Engineer: How does a nanobody grip a largely helical surface where greasy side chains lie among charged ones? It has to cover the nonpolar patches without stranding a charge away from water. Our target is an archaeal DUF47 family protein, and both chains are numbered sequentially, with no antibody numbering scheme.

The target sequence is MSKAIYWQYNEFIQSRKEKLVKMLISEIIFLKTNIQKVRNQTEIQELKIALDKLEFLLTKLEKVSSDIPETDFDKIIMLIYGIFKVIAEKLEV

The starting nanobody is EVQLVESGGGLVQAGESLRLSCAASGSVLSDYRVGWYRQPPGKQREGVAAINPFDITTYAESVKGRFAISKANAKNTVYLQMNSLRPEDTAVYYCKVSRGIRDYWGQGTQVTVSS

Here is the predicted structure of the unmutated complex.
């Protein structure tokens, strides 16, 4: 692999990481702000667990480098999507 | 400066469809949570539909199965497809972008559904 190709790949990974981190931080803030509006104690606890998982995935996403396979990067993204899919049913619009 | 412009409202008969558009400048909509809200005559503003940066959608129970939120990132635009419209859907519809703790609102577009 040429140094130019490796550098281009690293730049691509870092650019995607930065965008995803920004997006995830924005949604974590939304969840923290809106969890107070949920009155069902079971749903509140489920949302707190989901929020903890999202914060953990944020730390993993922040540590992503060009040394990891793209499939491992995609796994982090899919876990984030899966968490949001589950909790969307519990959030008011 | 973030600016949101809603369009596509109008007068329709019950059972018909409309598509609302929310076009943005000064912000990349795909990065943030975008929602549609409505204010029926004499009532408080209520949430209708939202899409988050990861493309997860949420709907008010009263519109599930009839309305669909979507986005066109190349146009920096979010849509609300409204099918099977009912007189109770009559409202001013607003687009909102949530950027962290700041909310930005459009000026609204009127939807009137006659029986």
């Amino acid at each position: 692999m040429s140094k130019a190709i490796y550098w281009q790949y690293n730049e691509f990974i870092q650019s995607r990481k930065e965008k995803l981190v920004k997006m995830l931080i924005s949604e974590i803030i939304f969840l923290k702000t809106n969890i107070q509006k949920v009155r069902n104690q079971t749903e509140i606890q489920e949302l707190k667990i989901a929020l903890d998982k999202l914060e953990f995935l944020l730390t993993k996403l922040e540590k992503v480098s060009s040394d990891i396979p793209e499939t491992d990067f995609d796994k982090i993204i899919m876990l984030i999507y899966g968490i949001f899919k589950v909790i969307a049913e519990k959030l008011e619009v | 400066e973030v600016q949101l412009v809603e369009s596509g409202g109008g007068l329709v008969q019950a059972g018909e469809s409309l598509r609302l558009s929310c076009a943005a400048s000064g912000s990349v909509l795909s990065d943030y949570r975008v929602g549609w809200y409505r204010q029926p005559p004499g009532k408080q503003r209520e949430g209708v539909a939202a899409i988050n940066p990861f493309d997860i959608t949420t709907y008010a129970e009263s519109v599930k199965g009839r309305f669909a939120i979507s986005k066109a990132n190349a146009k920096n635009t979010v849509y609300l497809q409204m099918n099977s419209l009912r007189p109770e859907d009559t409202a001013v519809y607003y687009c909102k972008v949530s950027r962290g703790i700041r909310d930005y609102w459009g000026q609204g577009t009127q939807v009137t559904v006659s029986s």

Analyst: Every structure and binding outcome here is a prediction from modeled complexes, not a measurement. At the start, the binder's CDR1 pairs Asp31 with target Lys19 and Lys22, and Arg33 with target Glu27. In CDR2, Asn52 and Pro53 also meet Glu27, while Phe54 and Ile56 cover a nonpolar patch around target Phe84. Each candidate is compared with the reference, the best design so far.

Engineer: Is the T58F candidate a better binder than the starting design?

Analyst: No, they are predicted to be on par. Binder Thr58, in CDR2, rests against target Val93, and phenylalanine keeps that contact while reaching Ala88. Elsewhere, binder Phe54 gains contact with target Glu27, but Asp31 loses its salt bridge to target Lys22. The ring fits without a net benefit, so threonine stays.

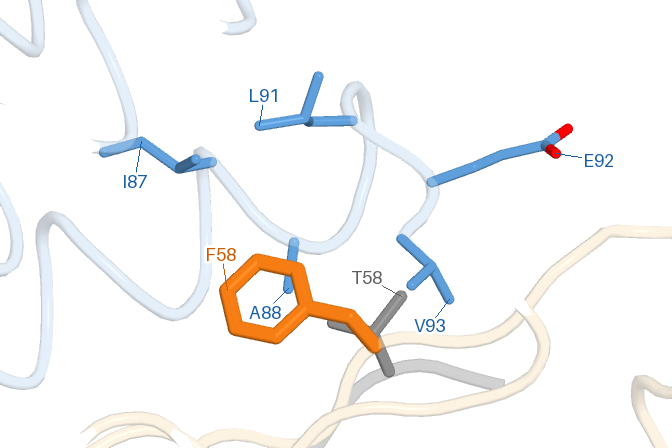
T58F is shown near target Ala88, Leu91 and Val93, with the old side chain gray, the new one orange and target residues blue. Only one of the repeated predictions is pictured each time, with dashes for its possible hydrogen bonds; the text goes by what most predictions agree on, which may be fewer bonds.

Engineer: Report the expected binding outcome of S98R.

Analyst: Likely improved relative to the reference. Binder Ser98, in CDR3, only grazes target Ser26. The longer arginine extends to Phe30 and Thr33 too, though lightly. Binder Tyr37 also settles against target Val93, and Phe54 against target Glu27. The extra reach may help seat the whole binding face. S98R is carried forward.

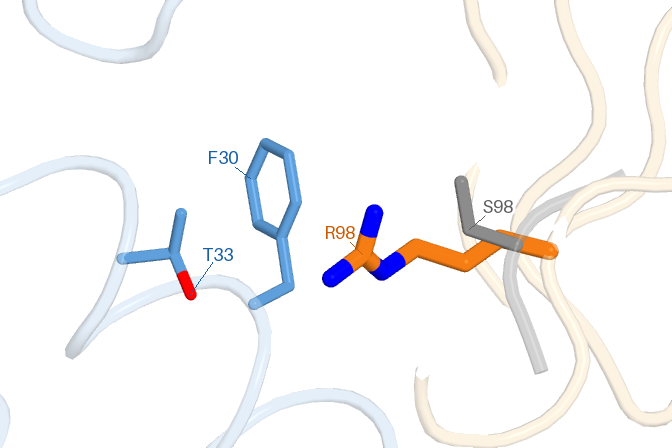
S98R is shown with target Phe30 and Thr33.

Engineer: Evaluate I101Y: better binder, worse binder, or equivalent?

Analyst: Equivalent, by prediction. Binder Ile101 in CDR3 just brushes target Ile29, and tyrosine lies more fully against it. That added nonpolar contact seems too peripheral to matter much, and isoleucine remains.

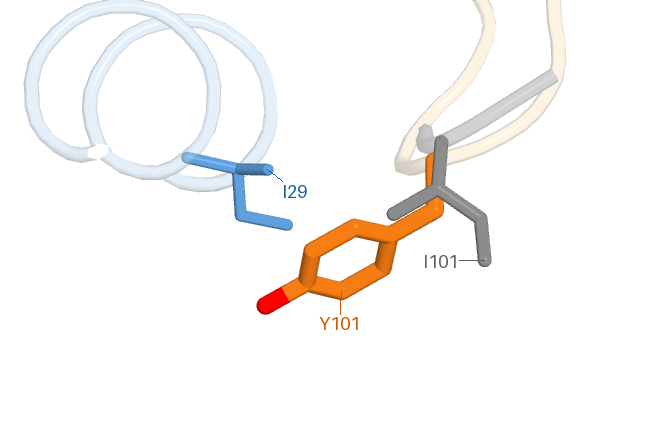
I101Y is shown beside target Ile29.

Engineer: Is R33Y something I'd regret ordering?

Analyst: Probably, since predicted binding gets far worse. Binder Arg33 forms a salt bridge with target Glu27 and lies against Phe30. Tyrosine could in principle cover an aromatic neighbor, but it has no positive charge for the glutamate. The candidate has no reliable placement on the target, so that explanation is inferred from the old contacts.

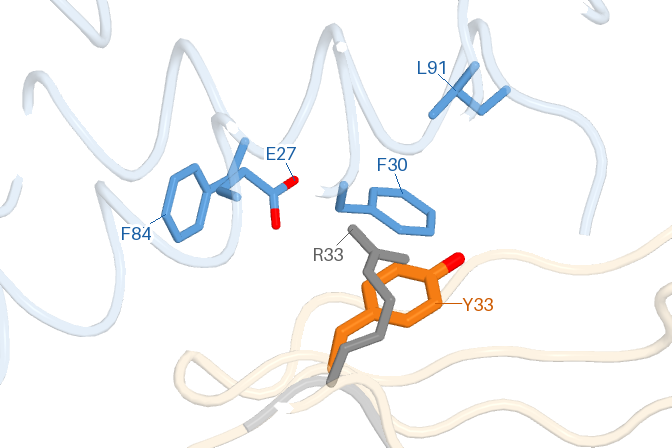
R33Y is shown with target Glu27, Phe30, Phe84 and Leu91.

Engineer: Does P53L make a better binder than the reference?

Analyst: No, a much poorer one is predicted. Leucine touches target Met23 and Glu27, just as binder Pro53 does, but neighboring Phe54 loses both of those residues and picks up target Tyr81. New contacts from binder Asp31 to target Met23 and from Arg98 to target Ser26 don't compensate. Proline's compact, rigid ring may hold CDR2 in the shape that seats Phe54.

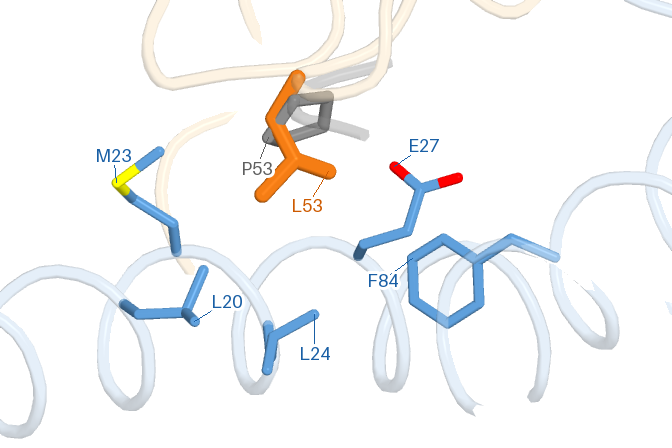
P53L is shown among target Met23, Leu24, Glu27 and Phe84.

Engineer: What is the expected outcome of A50L?

Analyst: Likely severely impaired. Binder Ala50, at the start of CDR2, makes only a glancing contact with target Val93. Leucine might seem a natural partner for valine, yet no dependable complex emerges. My inference is that the space accommodates a methyl group and little more.

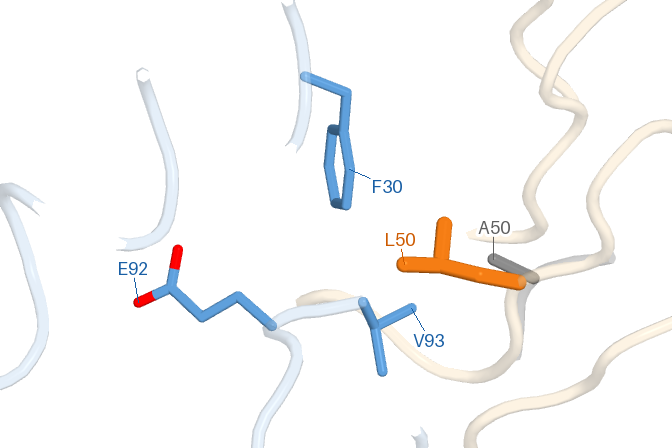
A50L is laid onto the reference pose near target Phe30, Glu92 and Val93.

Engineer: Is R33M better, worse or equivalent?

Analyst: Far worse, in the prediction, with no convincing bound arrangement. Methionine is long and flexible like binder Arg33 and could plausibly lie along target Phe30, but it cannot form the salt bridge to Glu27. Together with the tyrosine result, this suggests that nonpolar bulk cannot stand in for the charged tip.

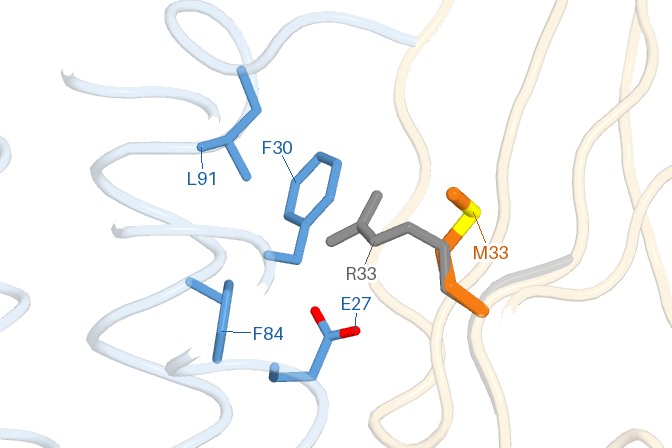
R33M is laid onto the reference pose with target Glu27, Phe30, Phe84 and Leu91.

Engineer: Would I regret ordering T58N?

Analyst: Probably, as modeled binding gets worse. Asparagine trades binder Thr58's contact with target Val93 for a hydrogen bond to the backbone of Leu91. Binder Tyr37 also loses Val93, and Phe54 loses target Glu27. Threonine and phenylalanine both offer the valine nonpolar surface, which appears to be worth more here than a hydrogen bond that water could equally supply.

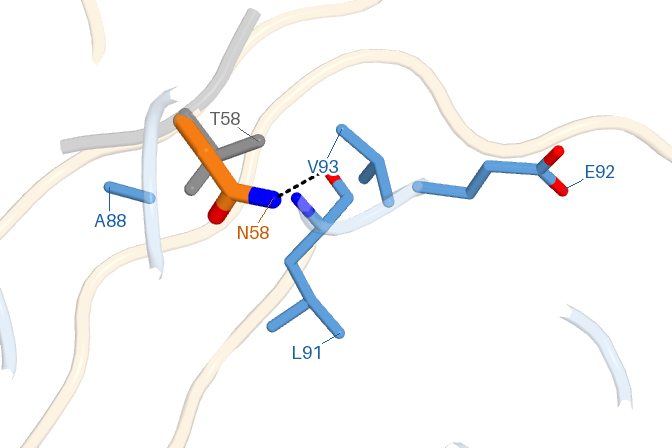
T58N is shown with target Ala88, Leu91, Glu92 and Val93.

Engineer: Is the G100V candidate a better binder?

Analyst: No, it is predicted to be far poorer, and its position on the target is unresolved. Binder Gly100, in CDR3, skims target Ser26 and Ile29. Glycine permits a close approach and backbone angles that branched valine resists, so crowding or a distorted loop could be responsible.

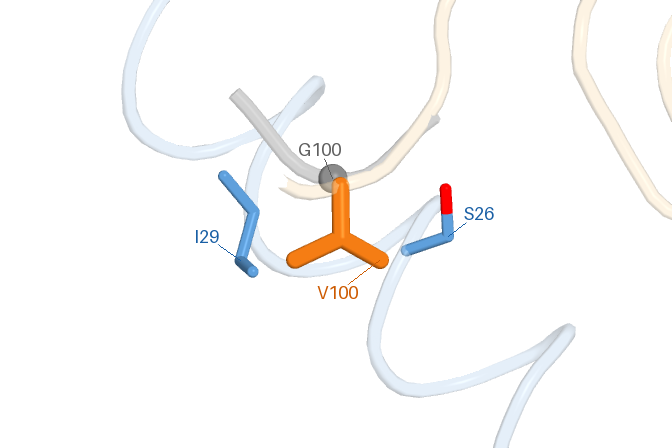
G100V is laid onto the reference pose beside target Ser26 and Ile29.

Engineer: Report the expected outcome of P53D.

Analyst: Likely greatly impaired, with no trustworthy docking. Aspartate would put a negative charge where binder Pro53 meets target Met23 and the already negative Glu27. Repulsion is plausible, but uncharged leucine also does badly, so losing proline's shape may be the shared cause.

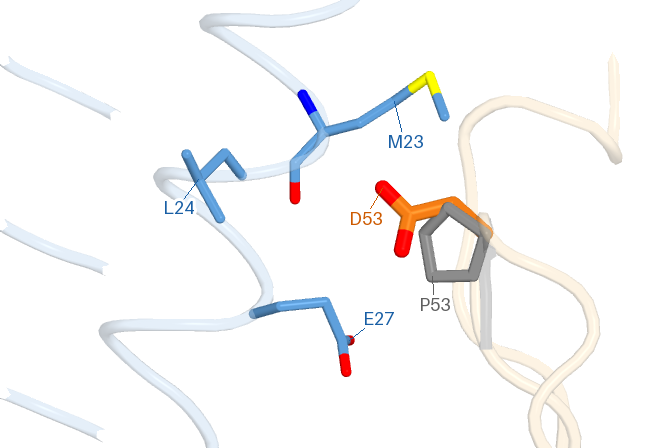
P53D is laid onto the reference pose near target Met23, Leu24 and Glu27.

Engineer: Evaluate T57D against the reference.

Analyst: A far worse binder is predicted, again without a settled complex. Binder Thr57 in CDR2 has only a faint contact with target Ala88, so the contacts don't explain a loss this large. Replacing a branched residue with a charged one might disturb the segment carrying Ile56 and Thr58.

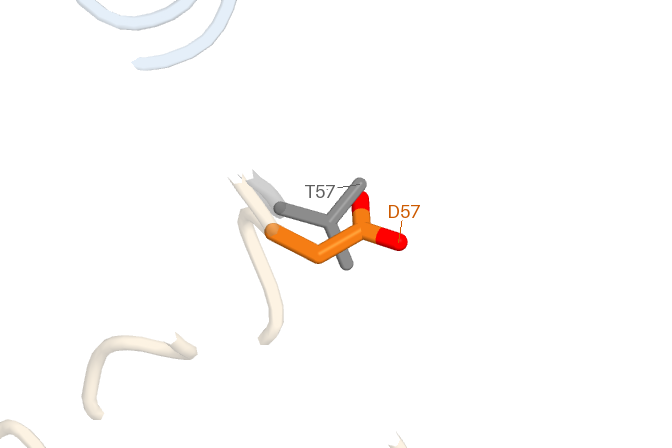
T57D is shown with no target residue close enough to be drawn.

Engineer: Is R99E an order I'd regret?

Analyst: No, it improves predicted binding. Neither arginine nor glutamate at this CDR3 position keeps a steady contact with the target. Next door, however, binder Gly100 gains a backbone hydrogen bond to target Ser26. The charge reversal may act indirectly, through loop shape or overall electrostatics. R99E joins S98R in the reference.

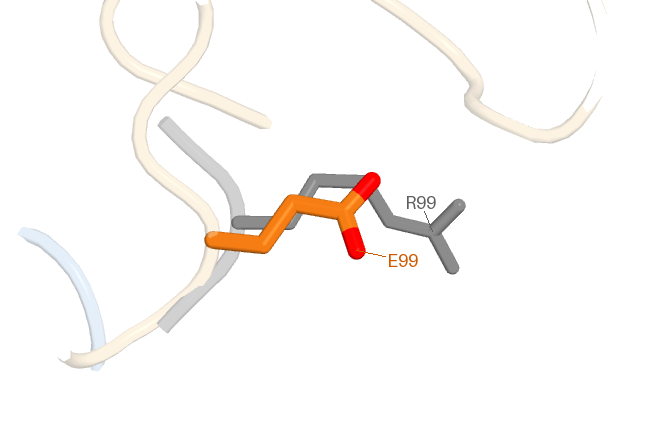
R99E is shown with no target residue within drawing distance.

Engineer: Does N52T give a better binder?

Analyst: No, the modeled binder is much poorer. Binder Asn52 lies against target Glu27 and hydrogen-bonds to it, whereas the shorter threonine merely grazes Phe84. Binder Asp31 also loses target Lys22, and Tyr37 loses target Val93. Thr58 and Ile101 gain contacts with target Ala88 and Ile29, respectively, without rescuing it. The amide's reach to Glu27 seems to help position the whole interface.

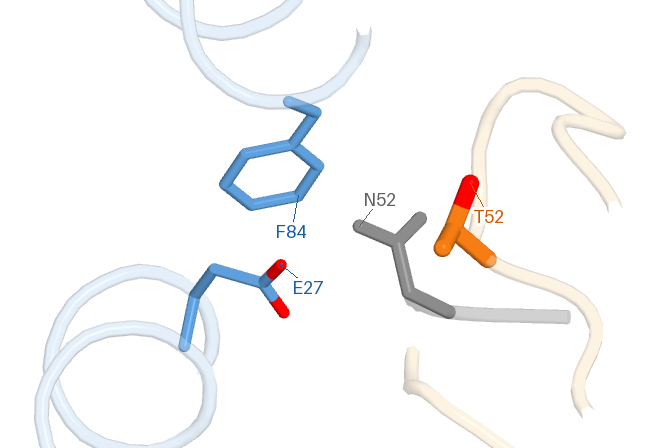
N52T is shown with target Glu27 and Phe84.

Engineer: What binding outcome is expected for R98E?

Analyst: Likely badly impaired. In the current reference, binder Arg98 lies against target Phe30 and hydrogen-bonds to Thr33. Glutamate keeps the first contact but loses the second. Binder Gly100's bond to target Ser26 also goes, Tyr37 and Thr58 leave target Val93, and Thr58 meets Ala88 instead. Since arginine also beats serine, its long reach and hydrogen-bond donors probably suit this spot. The same charge reversal thus has opposite predicted effects at adjacent positions.

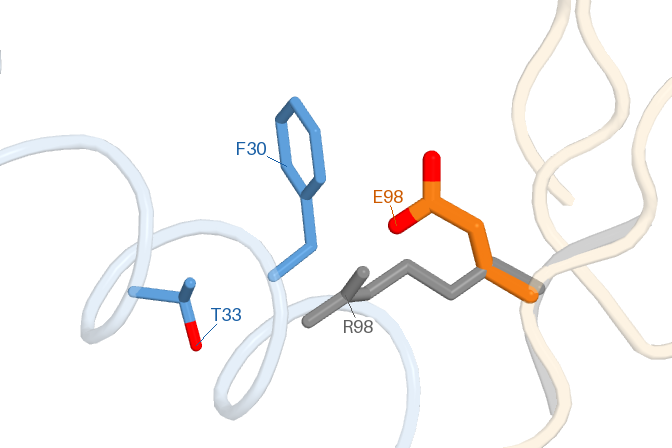
R98E is shown beside target Phe30 and Thr33.

Engineer: Is Y59G better, worse or equivalent?

Analyst: Equivalent in the models. Binder position 59, in CDR2, is only marginally in touch with target Val93 as either tyrosine or glycine. Neighboring Thr58 swaps Val93 for Ala88. The ring apparently adds little to this interface, but removing it offers no gain, so it stays.

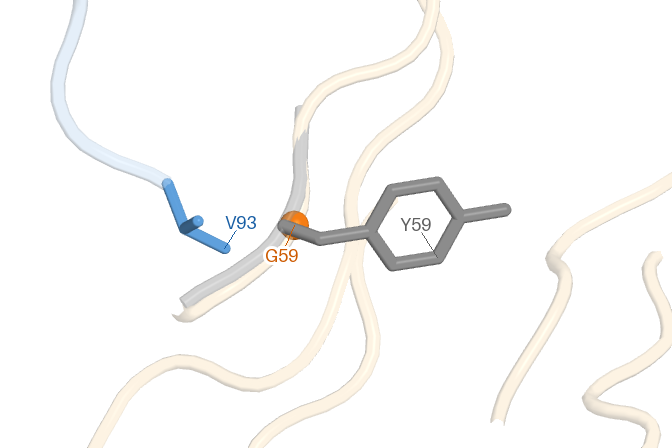
Y59G is shown near target Val93.

Engineer: Would I regret ordering D31T?

Analyst: No, binding is predicted to improve. Binder Asp31 gives up its salt bridges with target Lys19 and Lys22, and threonine rests against Met23 instead. Binder Ser30 now hydrogen-bonds to Lys19, Tyr32 meets target Ser26, and framework Lys64 pairs with target Glu89, although Phe54 loses target Leu24. Exposed salt bridges often yield little because water already solvates both charges, so nonpolar contact and the accompanying adjustments may be worth more. D31T is carried forward.

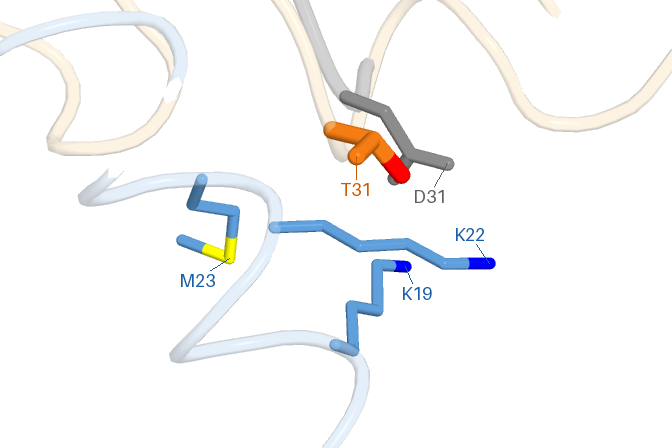
D31T is shown with target Lys19, Lys22 and Met23.

Engineer: Is the R33I candidate a better binder than this reference?

Analyst: No, it is predicted to be far poorer, with no credible binding geometry. Binder Arg33 lies against target Glu27 and Phe30 while pairing with the glutamate's charge. Isoleucine has neither that reach nor that charge. Aromatic, flexible and branched replacements all fare badly, suggesting that this salt bridge matters much more than those of Asp31.

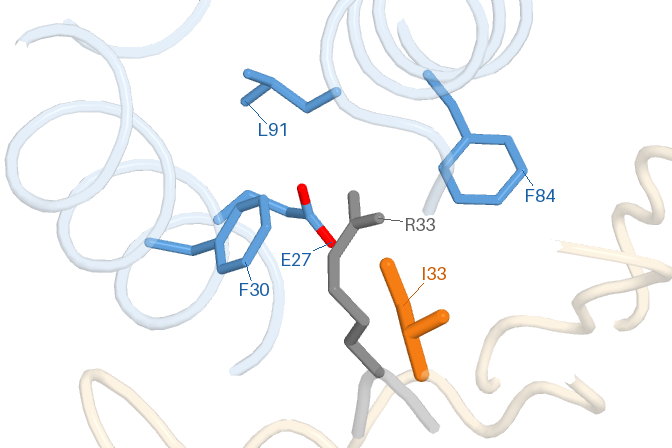
R33I is shown with target Glu27, Phe30, Phe84 and Leu91.

Engineer: Report the expected outcome of S30E.

Analyst: Likely comparable to the reference. Binder Ser30, in CDR1, hydrogen-bonds to target Lys19. Glutamate lies along that lysine and forms a salt bridge, while binder Thr31 gains contact with target Lys22. As at position 31, pairing charges with these lysines brings no evident advantage, and serine stays.

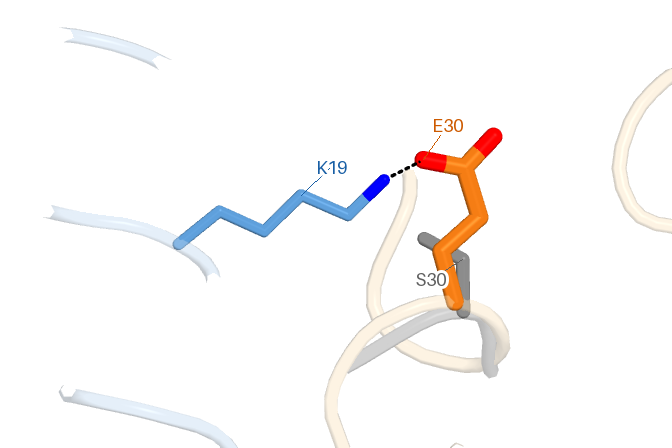
S30E is shown beside target Lys19.

Engineer: Which design comes out best overall?

Analyst: The one carrying D31T, S98R and R99E. It is predicted to bind far better than the start, with a confidently modeled interface.

Its sequence is EVQLVESGGGLVQAGESLRLSCAASGSVLSTYRVGWYRQPPGKQREGVAAINPFDITTYAESVKGRFAISKANAKNTVYLQMNSLRPEDTAVYYCKVREGIRDYWGQGTQVTVSS

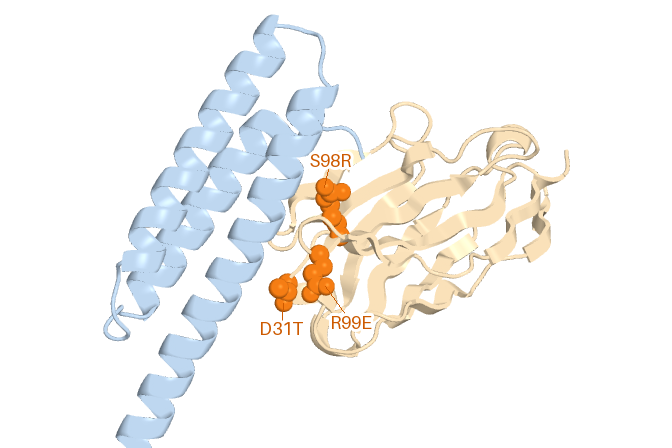
The final complex shows the target in pale blue, the binder in pale orange and the side chains that differ from the start as orange spheres.

Engineer: What does this target want from a binder?

Analyst: The predictions favor a precise fit around target Glu27, with a positive Arg33, a hydrogen-bonding Asn52 and a compact, rigid Pro53. Beside them, binder Phe54 and Ile56 cover the nonpolar patch around target Phe84, though no edit tests those residues directly. Target Val93 is best met by a small Ala50 and some nonpolar surface at position 58, with framework Tyr37 alongside.

In CDR3, they favor Arg98 reaching target Phe30 and Thr33, glutamate over arginine at 99, and Gly100 bringing its backbone up to target Ser26. In CDR1, threonine against target Met23 is preferred to aspartate paired with the lysines.

They argue against losing the charge at 33, shortening Asn52, replacing Pro53, adding bulk at 50 or 100, using asparagine at 58, and placing acids at 57 or 98. Extra contacts from positions 30, 58 and 101 are tolerated but bring no predicted gain.